# Side-chain swaps in a minibinder against a Gp138 domain protein

The target is the phage protein Gp138 N-terminal domain-containing protein from Thalassospira.

Target sequence: MSEYFARSALMQAVKDRLEVKPDRPEIVIGRISEIPAESLPAISIYAPVDNMEPKGAFWEFDASVNLNIEVHCQVAEGWCAAAEQETQSIIFTLFADGSFRRLWKKPPSISIKQFVSDKGGPMVGEIITMSGELQRPRVISIDAGELQGIDIEQGAIDNESAG

Starting minibinder: SIREELLKIFDEQEPYIEELVEQGKDVDEEVKEEILQLFFFYAFNGGQGHPVYQKLWDALQEMDEKELERAQ

This is the structural model for those sequences.
Amino acid sequence: MSEYFARSALMQAVKDRLEVKPDRPEIVIGRISEIPAESLPAISIYAPVDNMEPKGAFWEFDASVNLNIEVHCQVAEGWCAAAEQETQSIIFTLFADGSFRRLWKKPPSISIKQFVSDKGGPMVGEIITMSGELQRPRVISIDAGELQGIDIEQGAIDNESAG
Amino acid sequence: SIREELLKIFDEQEPYIEELVEQGKDVDEEVKEEILQLFFFYAFNGGQGHPVYQKLWDALQEMDEKELERAQ
């Protein structure tokens, strides 16, 4: 129960932080799905469930997460530059924020890949994947102004590759 | 190649970054901003595997911890 809430809190915190910048594309939390053309450009945030692996004392679990942030664009001239500018802006915004950096036990690996959806409803853009271990949650004394105590996510097995 | 030039730059920057990290122990906002910009430079240009990348991160985290302690 709490593990699912913690992932939602992470994705919501990322969305909230990114939405501070005016004129950013609409941000949707959830799996990649078909996005209507009138809603592009858009940003999609999701974090698949990973398996928990114990570390240190048996009461402590490190949470492995693959945080994905997808920038979706219409197929149009200049989409590569627009997508690159937005992904760069997203990464700058998140890592300039000390509250976001404190979520991670170590610097996450950052991977950026372009995608081109095939077929009749083409979508293009870039996917940011941040893979790493979150700090152990400290859920008893959470201050309203900072994120602390994010719960362990389950799912991935040993996804530490750099992009 | 561009990749070969970036790898040379990563190595050449190491002494400067080590000095900069030492200055950051005093929680100087201008130094912190430069450390952050260097962190992004390595992050975006294939430098995440370079040993200095971890040093930049550790410096940022240590400066943040000191800022939080001073706010108490």

All structures and binding outcomes here are computed predictions, with no affinity measurements behind them.

## p.Phe40Glu and p.Leu60Val

Q: How do p.Phe40Glu in helix 2 and p.Leu60Val in helix 3 affect the starting binder?

A: The variant is predicted to bind worse, so the start remains the parent sequence. Binder Phe40 originally rests against target Phe92 and Phe95, and binder Leu60 against target Arg101; the variant cannot be placed reliably. A charge on that aromatic surface is probably costly, though the shorter valine may contribute.

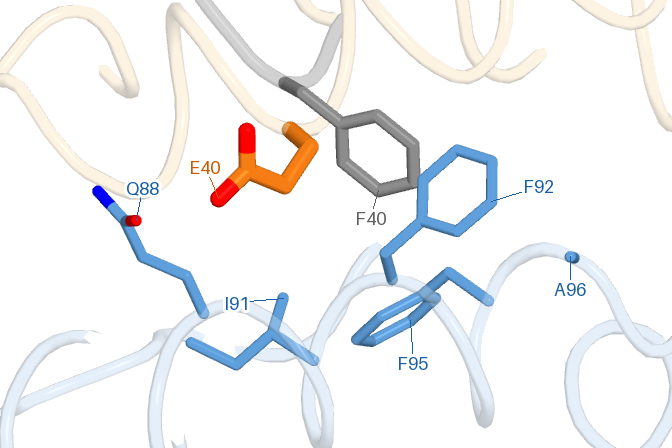
Binder p.Phe40Glu near target Phe92 and Phe95, with the old side chain gray, the new one orange and target residues blue. Here and below, any dashes link polar atoms that lie close in one sampled model; some don't hold up in repeat predictions, and the text doesn't count them.

## p.Ala43Leu, p.Phe44Ser and p.Leu60Ile

Q: What follows from p.Ala43Leu and p.Phe44Ser in helix 2, together with p.Leu60Ile?

A: Predicted binding is about the same, and the parent sequence stays. Binder position 44 loses target Ile91 and Ile112, while position 43 goes from grazing target Ile110 to nestling against Ile91, Phe95 and Ile110. Binder Ile60 still meets target Arg101. The binder shifts, and one hydrophobic contact may be compensating for another.

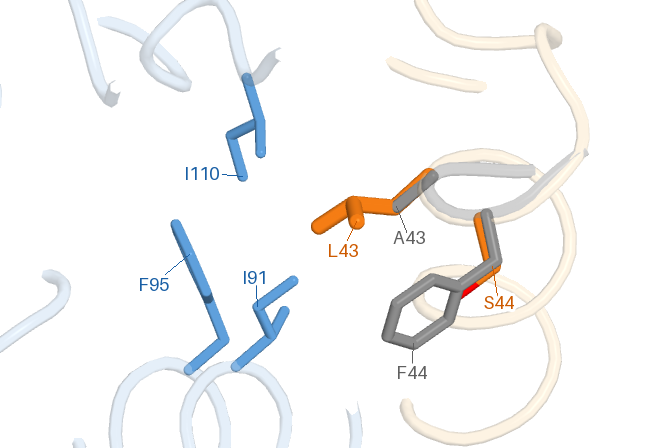
Binder p.Ala43Leu and p.Phe44Ser near target Ile91, Phe95 and Ile110, with the old binder overlaid on the new pose.

## p.Phe39Trp and p.Leu68Ile

Q: What do p.Phe39Trp in helix 2 and p.Leu68Ile in helix 3 do?

A: The predicted effect is positive, and both enter the parent sequence. Binder Trp39 keeps target Phe95 and also reaches Pro107 and Ile110, whereas binder position 68 loosens its contact with target Arg102. The broader ring may explain the gain, but neither swap is tested alone.

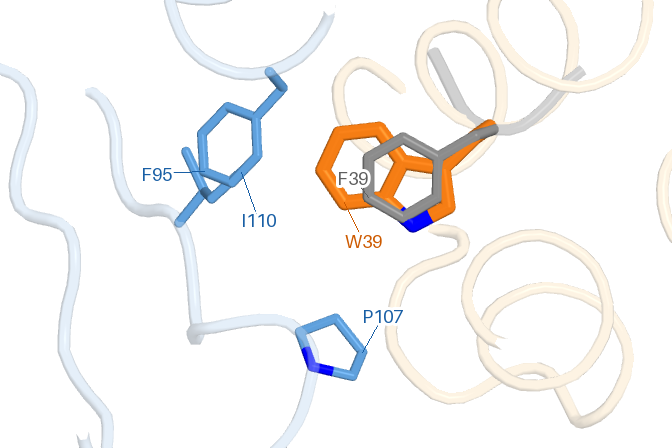
Binder p.Phe39Trp beside target Phe95, Pro107 and Ile110.

## p.Ala43Tyr, p.Trp57Ser and p.Gln61Tyr

Q: How does p.Ala43Tyr fare with the helix 3 swaps p.Trp57Ser and p.Gln61Tyr?

A: Predicted binding is far weaker, with no dependable pose, and the variant is dropped. Binder Trp57 normally spans target Phe95, Arg101, Trp104, Lys106, Pro107 and Pro108, a surface serine seems too small to cover. Binder Gln61's hydrogen bonds to target Arg101 are also at stake, and tyrosine may crowd the spot where binder Ala43 skims target Ile110.

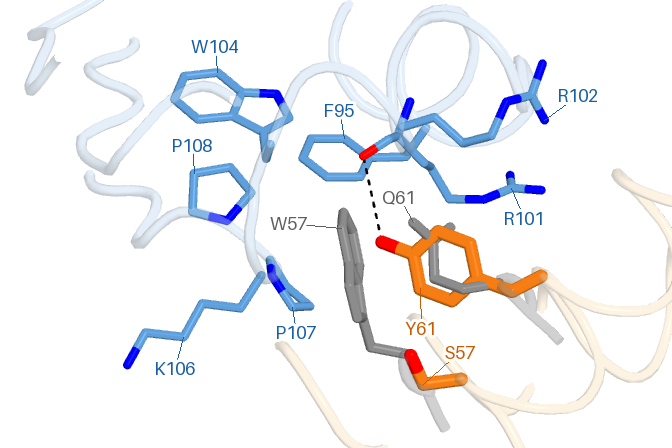
Binder p.Trp57Ser and p.Gln61Tyr near target Phe95, Arg101, Trp104 and Pro107.

## p.Phe44Asn, p.Gln48Ala and p.Asp64Asn

Q: What happens with p.Phe44Asn, the loop swap p.Gln48Ala and the helix 3 swap p.Asp64Asn?

A: This variant is expected to be a much weaker binder and is set aside. In the parent sequence, Phe44 covers target Ile91 and Ile112, Gln48 hydrogen-bonds to the backbone of target Ile110, and Asp64 forms a salt bridge with target Arg101. No trustworthy pose emerges without them, and their shares of the loss cannot be separated.

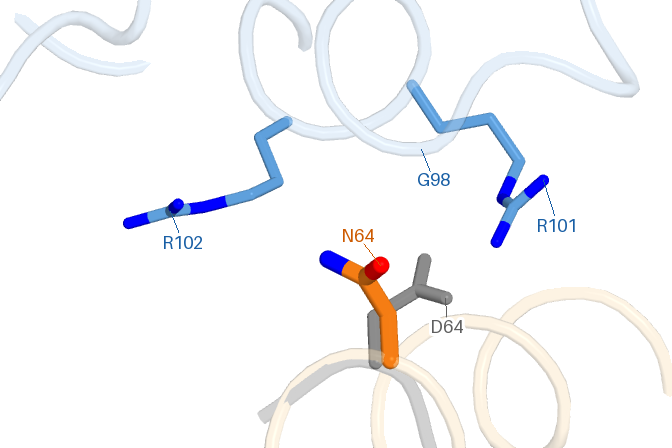
Binder p.Asp64Asn near target Gly98, Arg101 and Arg102.

## p.Glu33Asp, p.Gln37Met and p.Gln48Leu

Q: What is the effect of p.Glu33Asp and p.Gln37Met in helix 2, plus p.Gln48Leu?

A: The combination is predicted to be very harmful, leaving the pose uncertain, so the parent sequence stands. Binder Glu33 and Gln37 only brush target Phe92. Suspicion therefore falls on binder Leu48, whose side chain cannot replace glutamine's hydrogen bond to the backbone of target Ile110.

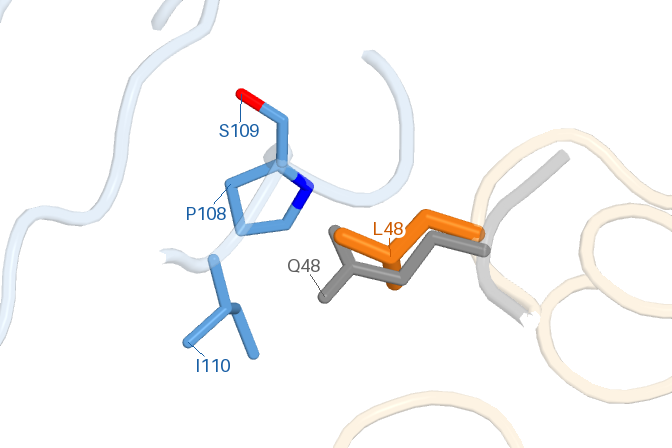
Binder p.Gln48Leu beside target Pro108, Ser109 and Ile110.

## p.Ala43Ile and p.Gln61Ile

Q: How does the binder respond to p.Ala43Ile and p.Gln61Ile?

A: It is predicted to bind better, and both swaps are kept. Binder Ile43 settles onto target Ile110, which alanine hardly reaches. Binder Ile61 gives up glutamine's hydrogen bonds to target Arg101 but lies along both Arg101 and Arg102, whose side chains have nonpolar stems. Binder Phe44 also gains target Phe92, and binder Asp64 gains target Arg102. Closer packing plausibly outweighs the lost bonds.

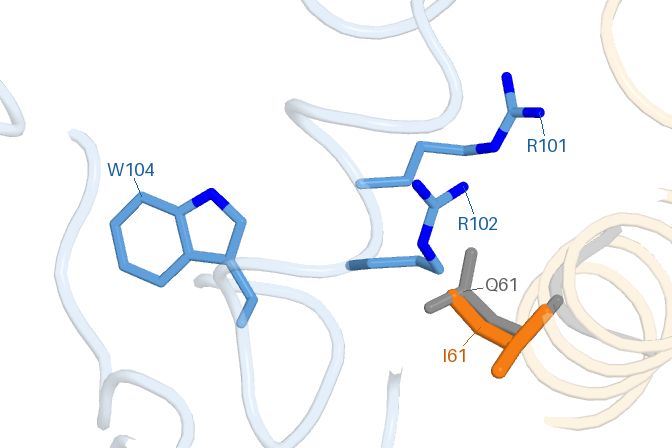
Binder p.Gln61Ile near target Arg101, Arg102 and Trp104.

## p.Gln48Asn and p.Gln72Tyr

Q: What comes of p.Gln48Asn with p.Gln72Tyr at the binder's C terminus?

A: The predicted effect is strongly negative, and neither is kept. Binder Gln48 touches target Ile110 and hydrogen-bonds to its backbone, whereas Asn48 merely grazes target Ser109. Binder position 72 makes no lasting contact either way. Asparagine, one carbon shorter, probably cannot deliver its amide to the target strand.

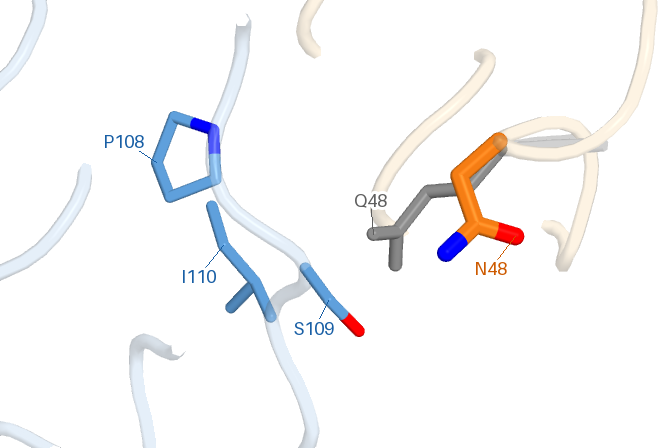
Binder p.Gln48Asn beside target Pro108, Ser109 and Ile110.

## p.Glu18Asp, p.Lys32Glu and p.Gln54Lys

Q: What do p.Glu18Asp, p.Lys32Glu and p.Gln54Lys, one in each helix, do together?

A: They are predicted to be harmless but no help, so the parent sequence stays. At binder position 32, a like charge near target Arg101 gives way to a salt bridge. That benefit may be offset as binder position 54 eases off target Pro107 and binder Phe44 loses target Phe92. Binder position 18 remains out of steady contact.

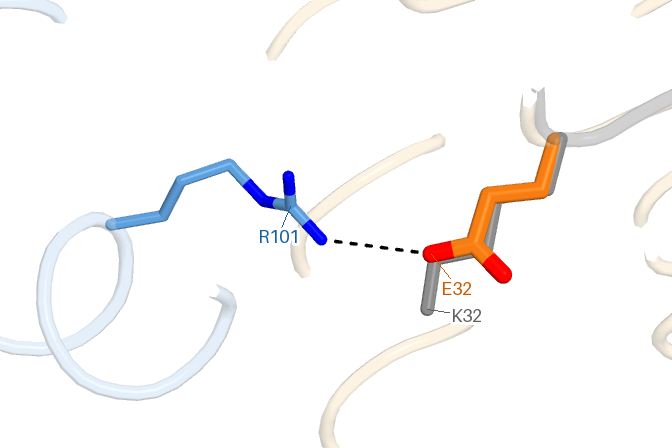
Binder p.Lys32Glu beside target Arg101.

## p.Trp39Phe, p.Lys66Ile and p.Glu69Ala

Q: How does the reversion p.Trp39Phe fare with p.Lys66Ile and p.Glu69Ala in helix 3?

A: Predicted binding is stronger, and all three join the parent sequence. In this background binder Trp39 rests only on target Phe95, as does Phe39. Binder positions 66 and 69 have no stable target partner before or after. The contacts do not explain the gain.

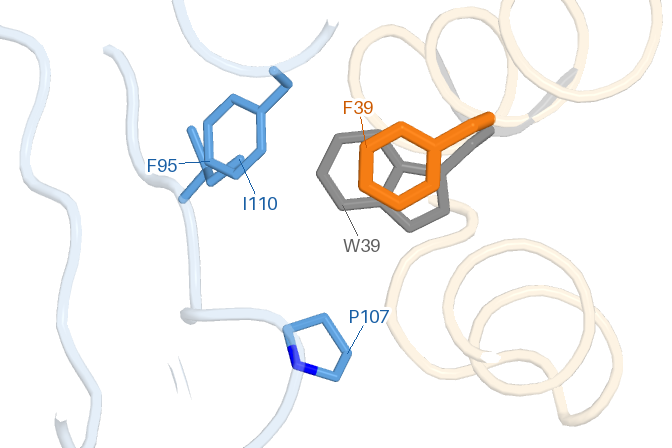
Binder p.Trp39Phe near target Phe95, Pro107 and Ile110.

## p.Lys32Tyr and p.Phe44Tyr

Q: What is the result of introducing two tyrosines, p.Lys32Tyr and p.Phe44Tyr?

A: The variant is expected to be a weaker binder and is discarded. Binder Tyr32 replaces a like charge with a hydrogen bond to target Arg101. Binder Tyr44 hydrogen-bonds to the backbone of target Gln88 and retains packing against Gln88 and Ile91, but loses target Phe92 and Ile112. The new bonds seemingly fail to repay the lost hydrophobic contact.

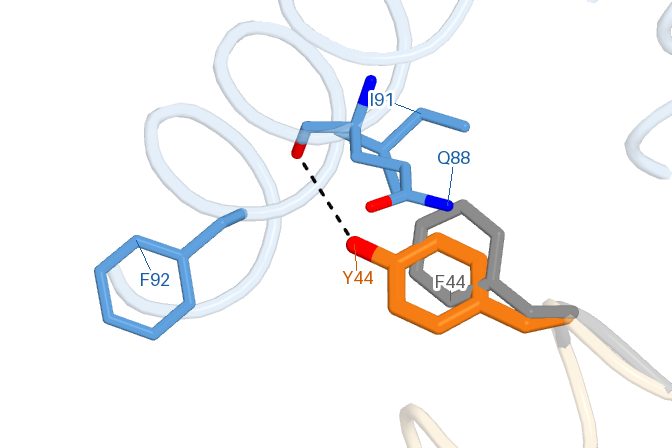
Binder p.Phe44Tyr near target Gln88, Ile91 and Phe92, with the old binder overlaid on the new pose.

## p.Glu29Pro, p.Lys32Glu and p.Gln54Lys

Q: What happens when p.Glu29Pro in helix 2 accompanies p.Lys32Glu and p.Gln54Lys?

A: The predicted effect is neutral, leaving the parent sequence unchanged. Binder Glu32 removes the like charge but scarcely reaches target Arg101, and binder position 54 lets go of target Pro107. Neither residue at binder position 29 engages the target. These positions appear peripheral, although small effects could cancel.

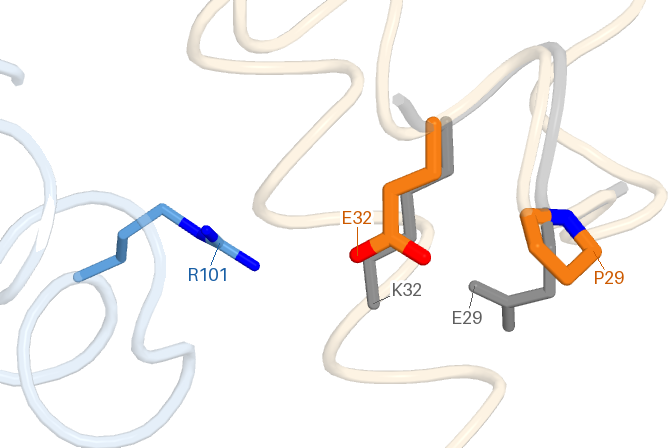
Binder p.Lys32Glu and p.Glu29Pro with target Arg101.

## p.Lys32Met and p.Phe44Glu

Q: How do p.Lys32Met and p.Phe44Glu change the binder?

A: It is predicted to bind far worse, so neither is carried forward. Binder Phe44 covers target Gln88, Ile91, Phe92 and Ile112, while Glu44 only skims Gln88. Binder Met32 has no steady partner. Trading a ring for a charge on this largely nonpolar patch likely dominates, despite less repulsion from target Arg101 and a new salt bridge between binder Asp64 and target Arg102.

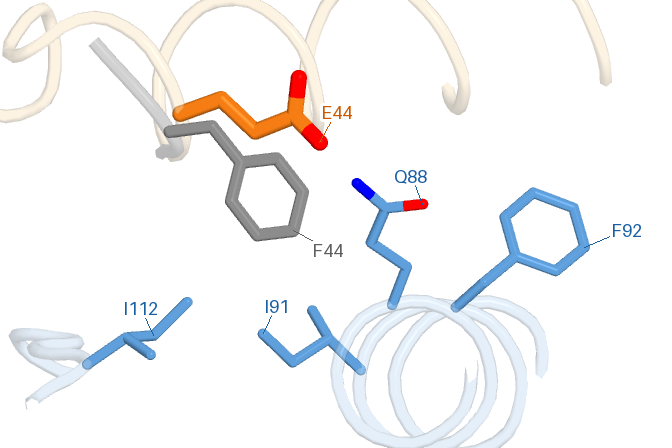
Binder p.Phe44Glu near target Gln88, Ile91, Phe92 and Ile112.

## p.Glu30Ala and p.Ile68Leu

Q: What follows from p.Glu30Ala in helix 2 and the reversion p.Ile68Leu?

A: Predicted binding hardly changes, and the parent sequence stands. Binder position 30 has no persistent contact either way. At binder position 68, isoleucine by now leans on target Arg102 and leucine does likewise, suggesting that either shape serves.

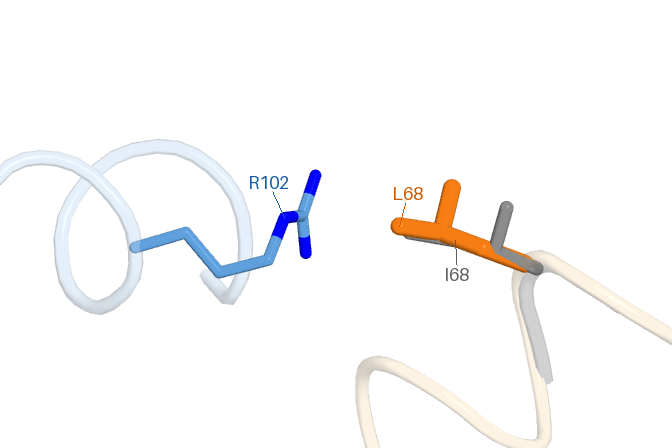
Binder p.Ile68Leu beside target Arg102.

## p.Phe40Leu, p.Ile61Met and p.Ile68Leu

Q: How do p.Phe40Leu, p.Ile61Met and p.Ile68Leu fare together?

A: The set is predicted to be harmful and is dropped. Binder Leu40 keeps target Ile91 and Phe92 but loses Phe95, while binder Met61 and Leu68 retain their arginine partners. Binder Phe44 also loses target Phe92, and binder Asp64 loses target Arg102. Several small packing losses may add up.

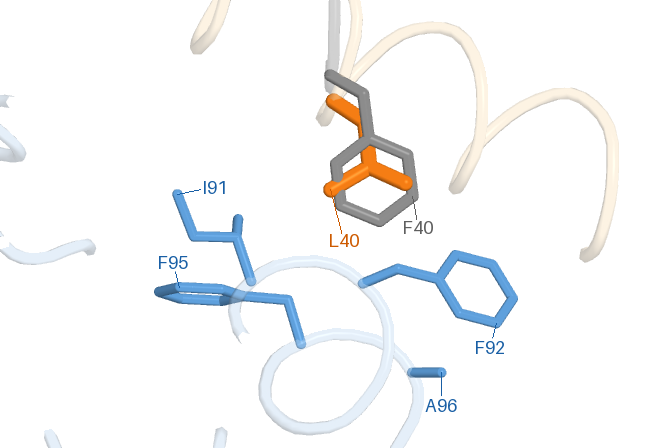
Binder p.Phe40Leu near target Ile91, Phe92, Phe95 and Ala96.

## p.Phe40Leu and p.Gln72Asn

Q: What does p.Phe40Leu do when paired with p.Gln72Asn?

A: The variant is predicted to bind about as well as the parent sequence, which stays. Binder position 40 again loses target Phe95, and binder Phe44 loses target Phe92, but binder Asp64 gains a salt bridge to target Arg102. Binder position 72 remains unengaged. Leucine thus seems tolerable, so the previous loss probably involves its companion swaps.

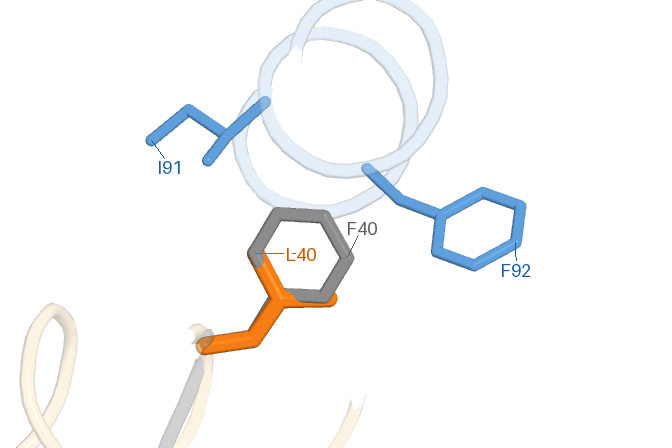
Binder p.Phe40Leu near target Ile91 and Phe92, with the old binder overlaid on the new pose.

## p.Lys32Arg, p.Leu36Tyr and p.Leu60Ile

Q: What is the effect of p.Lys32Arg and p.Leu36Tyr in helix 2, with p.Leu60Ile?

A: Predicted binding is much weaker, and none is kept. Binder position 36 trades packing against target Ala96 for a hydrogen bond to target Arg101. Binder Arg32 has no steady contact, and binder Ile60 still meets Arg101. Binder Phe44 loses target Phe92, while binder Ile61 and Asp64 lose target Arg102. The bulky tyrosine may unsettle the interface, though it is not tested alone.

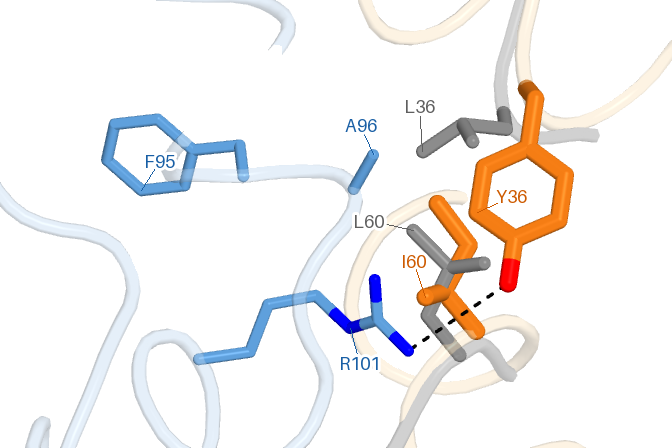
Binder p.Leu36Tyr and p.Leu60Ile near target Phe95, Ala96 and Arg101.

## p.Ala43Ile, p.Gln61Ile, p.Lys66Ile, p.Leu68Ile and p.Glu69Ala

The best design overall carries these five swaps. It is predicted to bind far better than the start, with a confidently modelled interface.

Final sequence: SIREELLKIFDEQEPYIEELVEQGKDVDEEVKEEILQLFFFYIFNGGQGHPVYQKLWDALIEMDEIEIARAQ

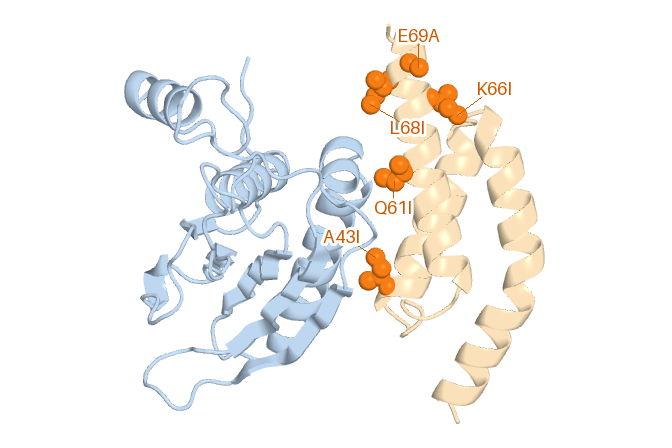
The final complex, with the target pale blue, the binder pale orange and side chains that differ from the start as orange spheres.

## What this target wants from a binder

The predictions favor a hydrophobic face on binder helix 2: Leu36 against target Ala96, an aromatic residue at 39 against target Phe95, and Phe40, Ile43 and Phe44 over target Ile91, Phe92, Phe95, Ile110 and Ile112. Leucine can be tolerated at binder position 40. In the binder's loop, they favor Gln48, long enough to hydrogen-bond to the backbone of target Ile110.

On binder helix 3, they favor the broad Trp57 ring between target Phe95 and the loop around Pro107. Aliphatic side chains at binder positions 60, 61 and 68 line target Arg101 and Arg102, with binder Asp64 supplying a countercharge.

Since every variant combines swaps, the cautions are inferences. The predictions disfavor glutamate at binder position 40 or 44, tyrosine at 36 or 44, shrinking Trp57 and replacing Gln48. An added hydrogen bond or salt bridge brings no predicted gain in the variants that also give up hydrophobic packing.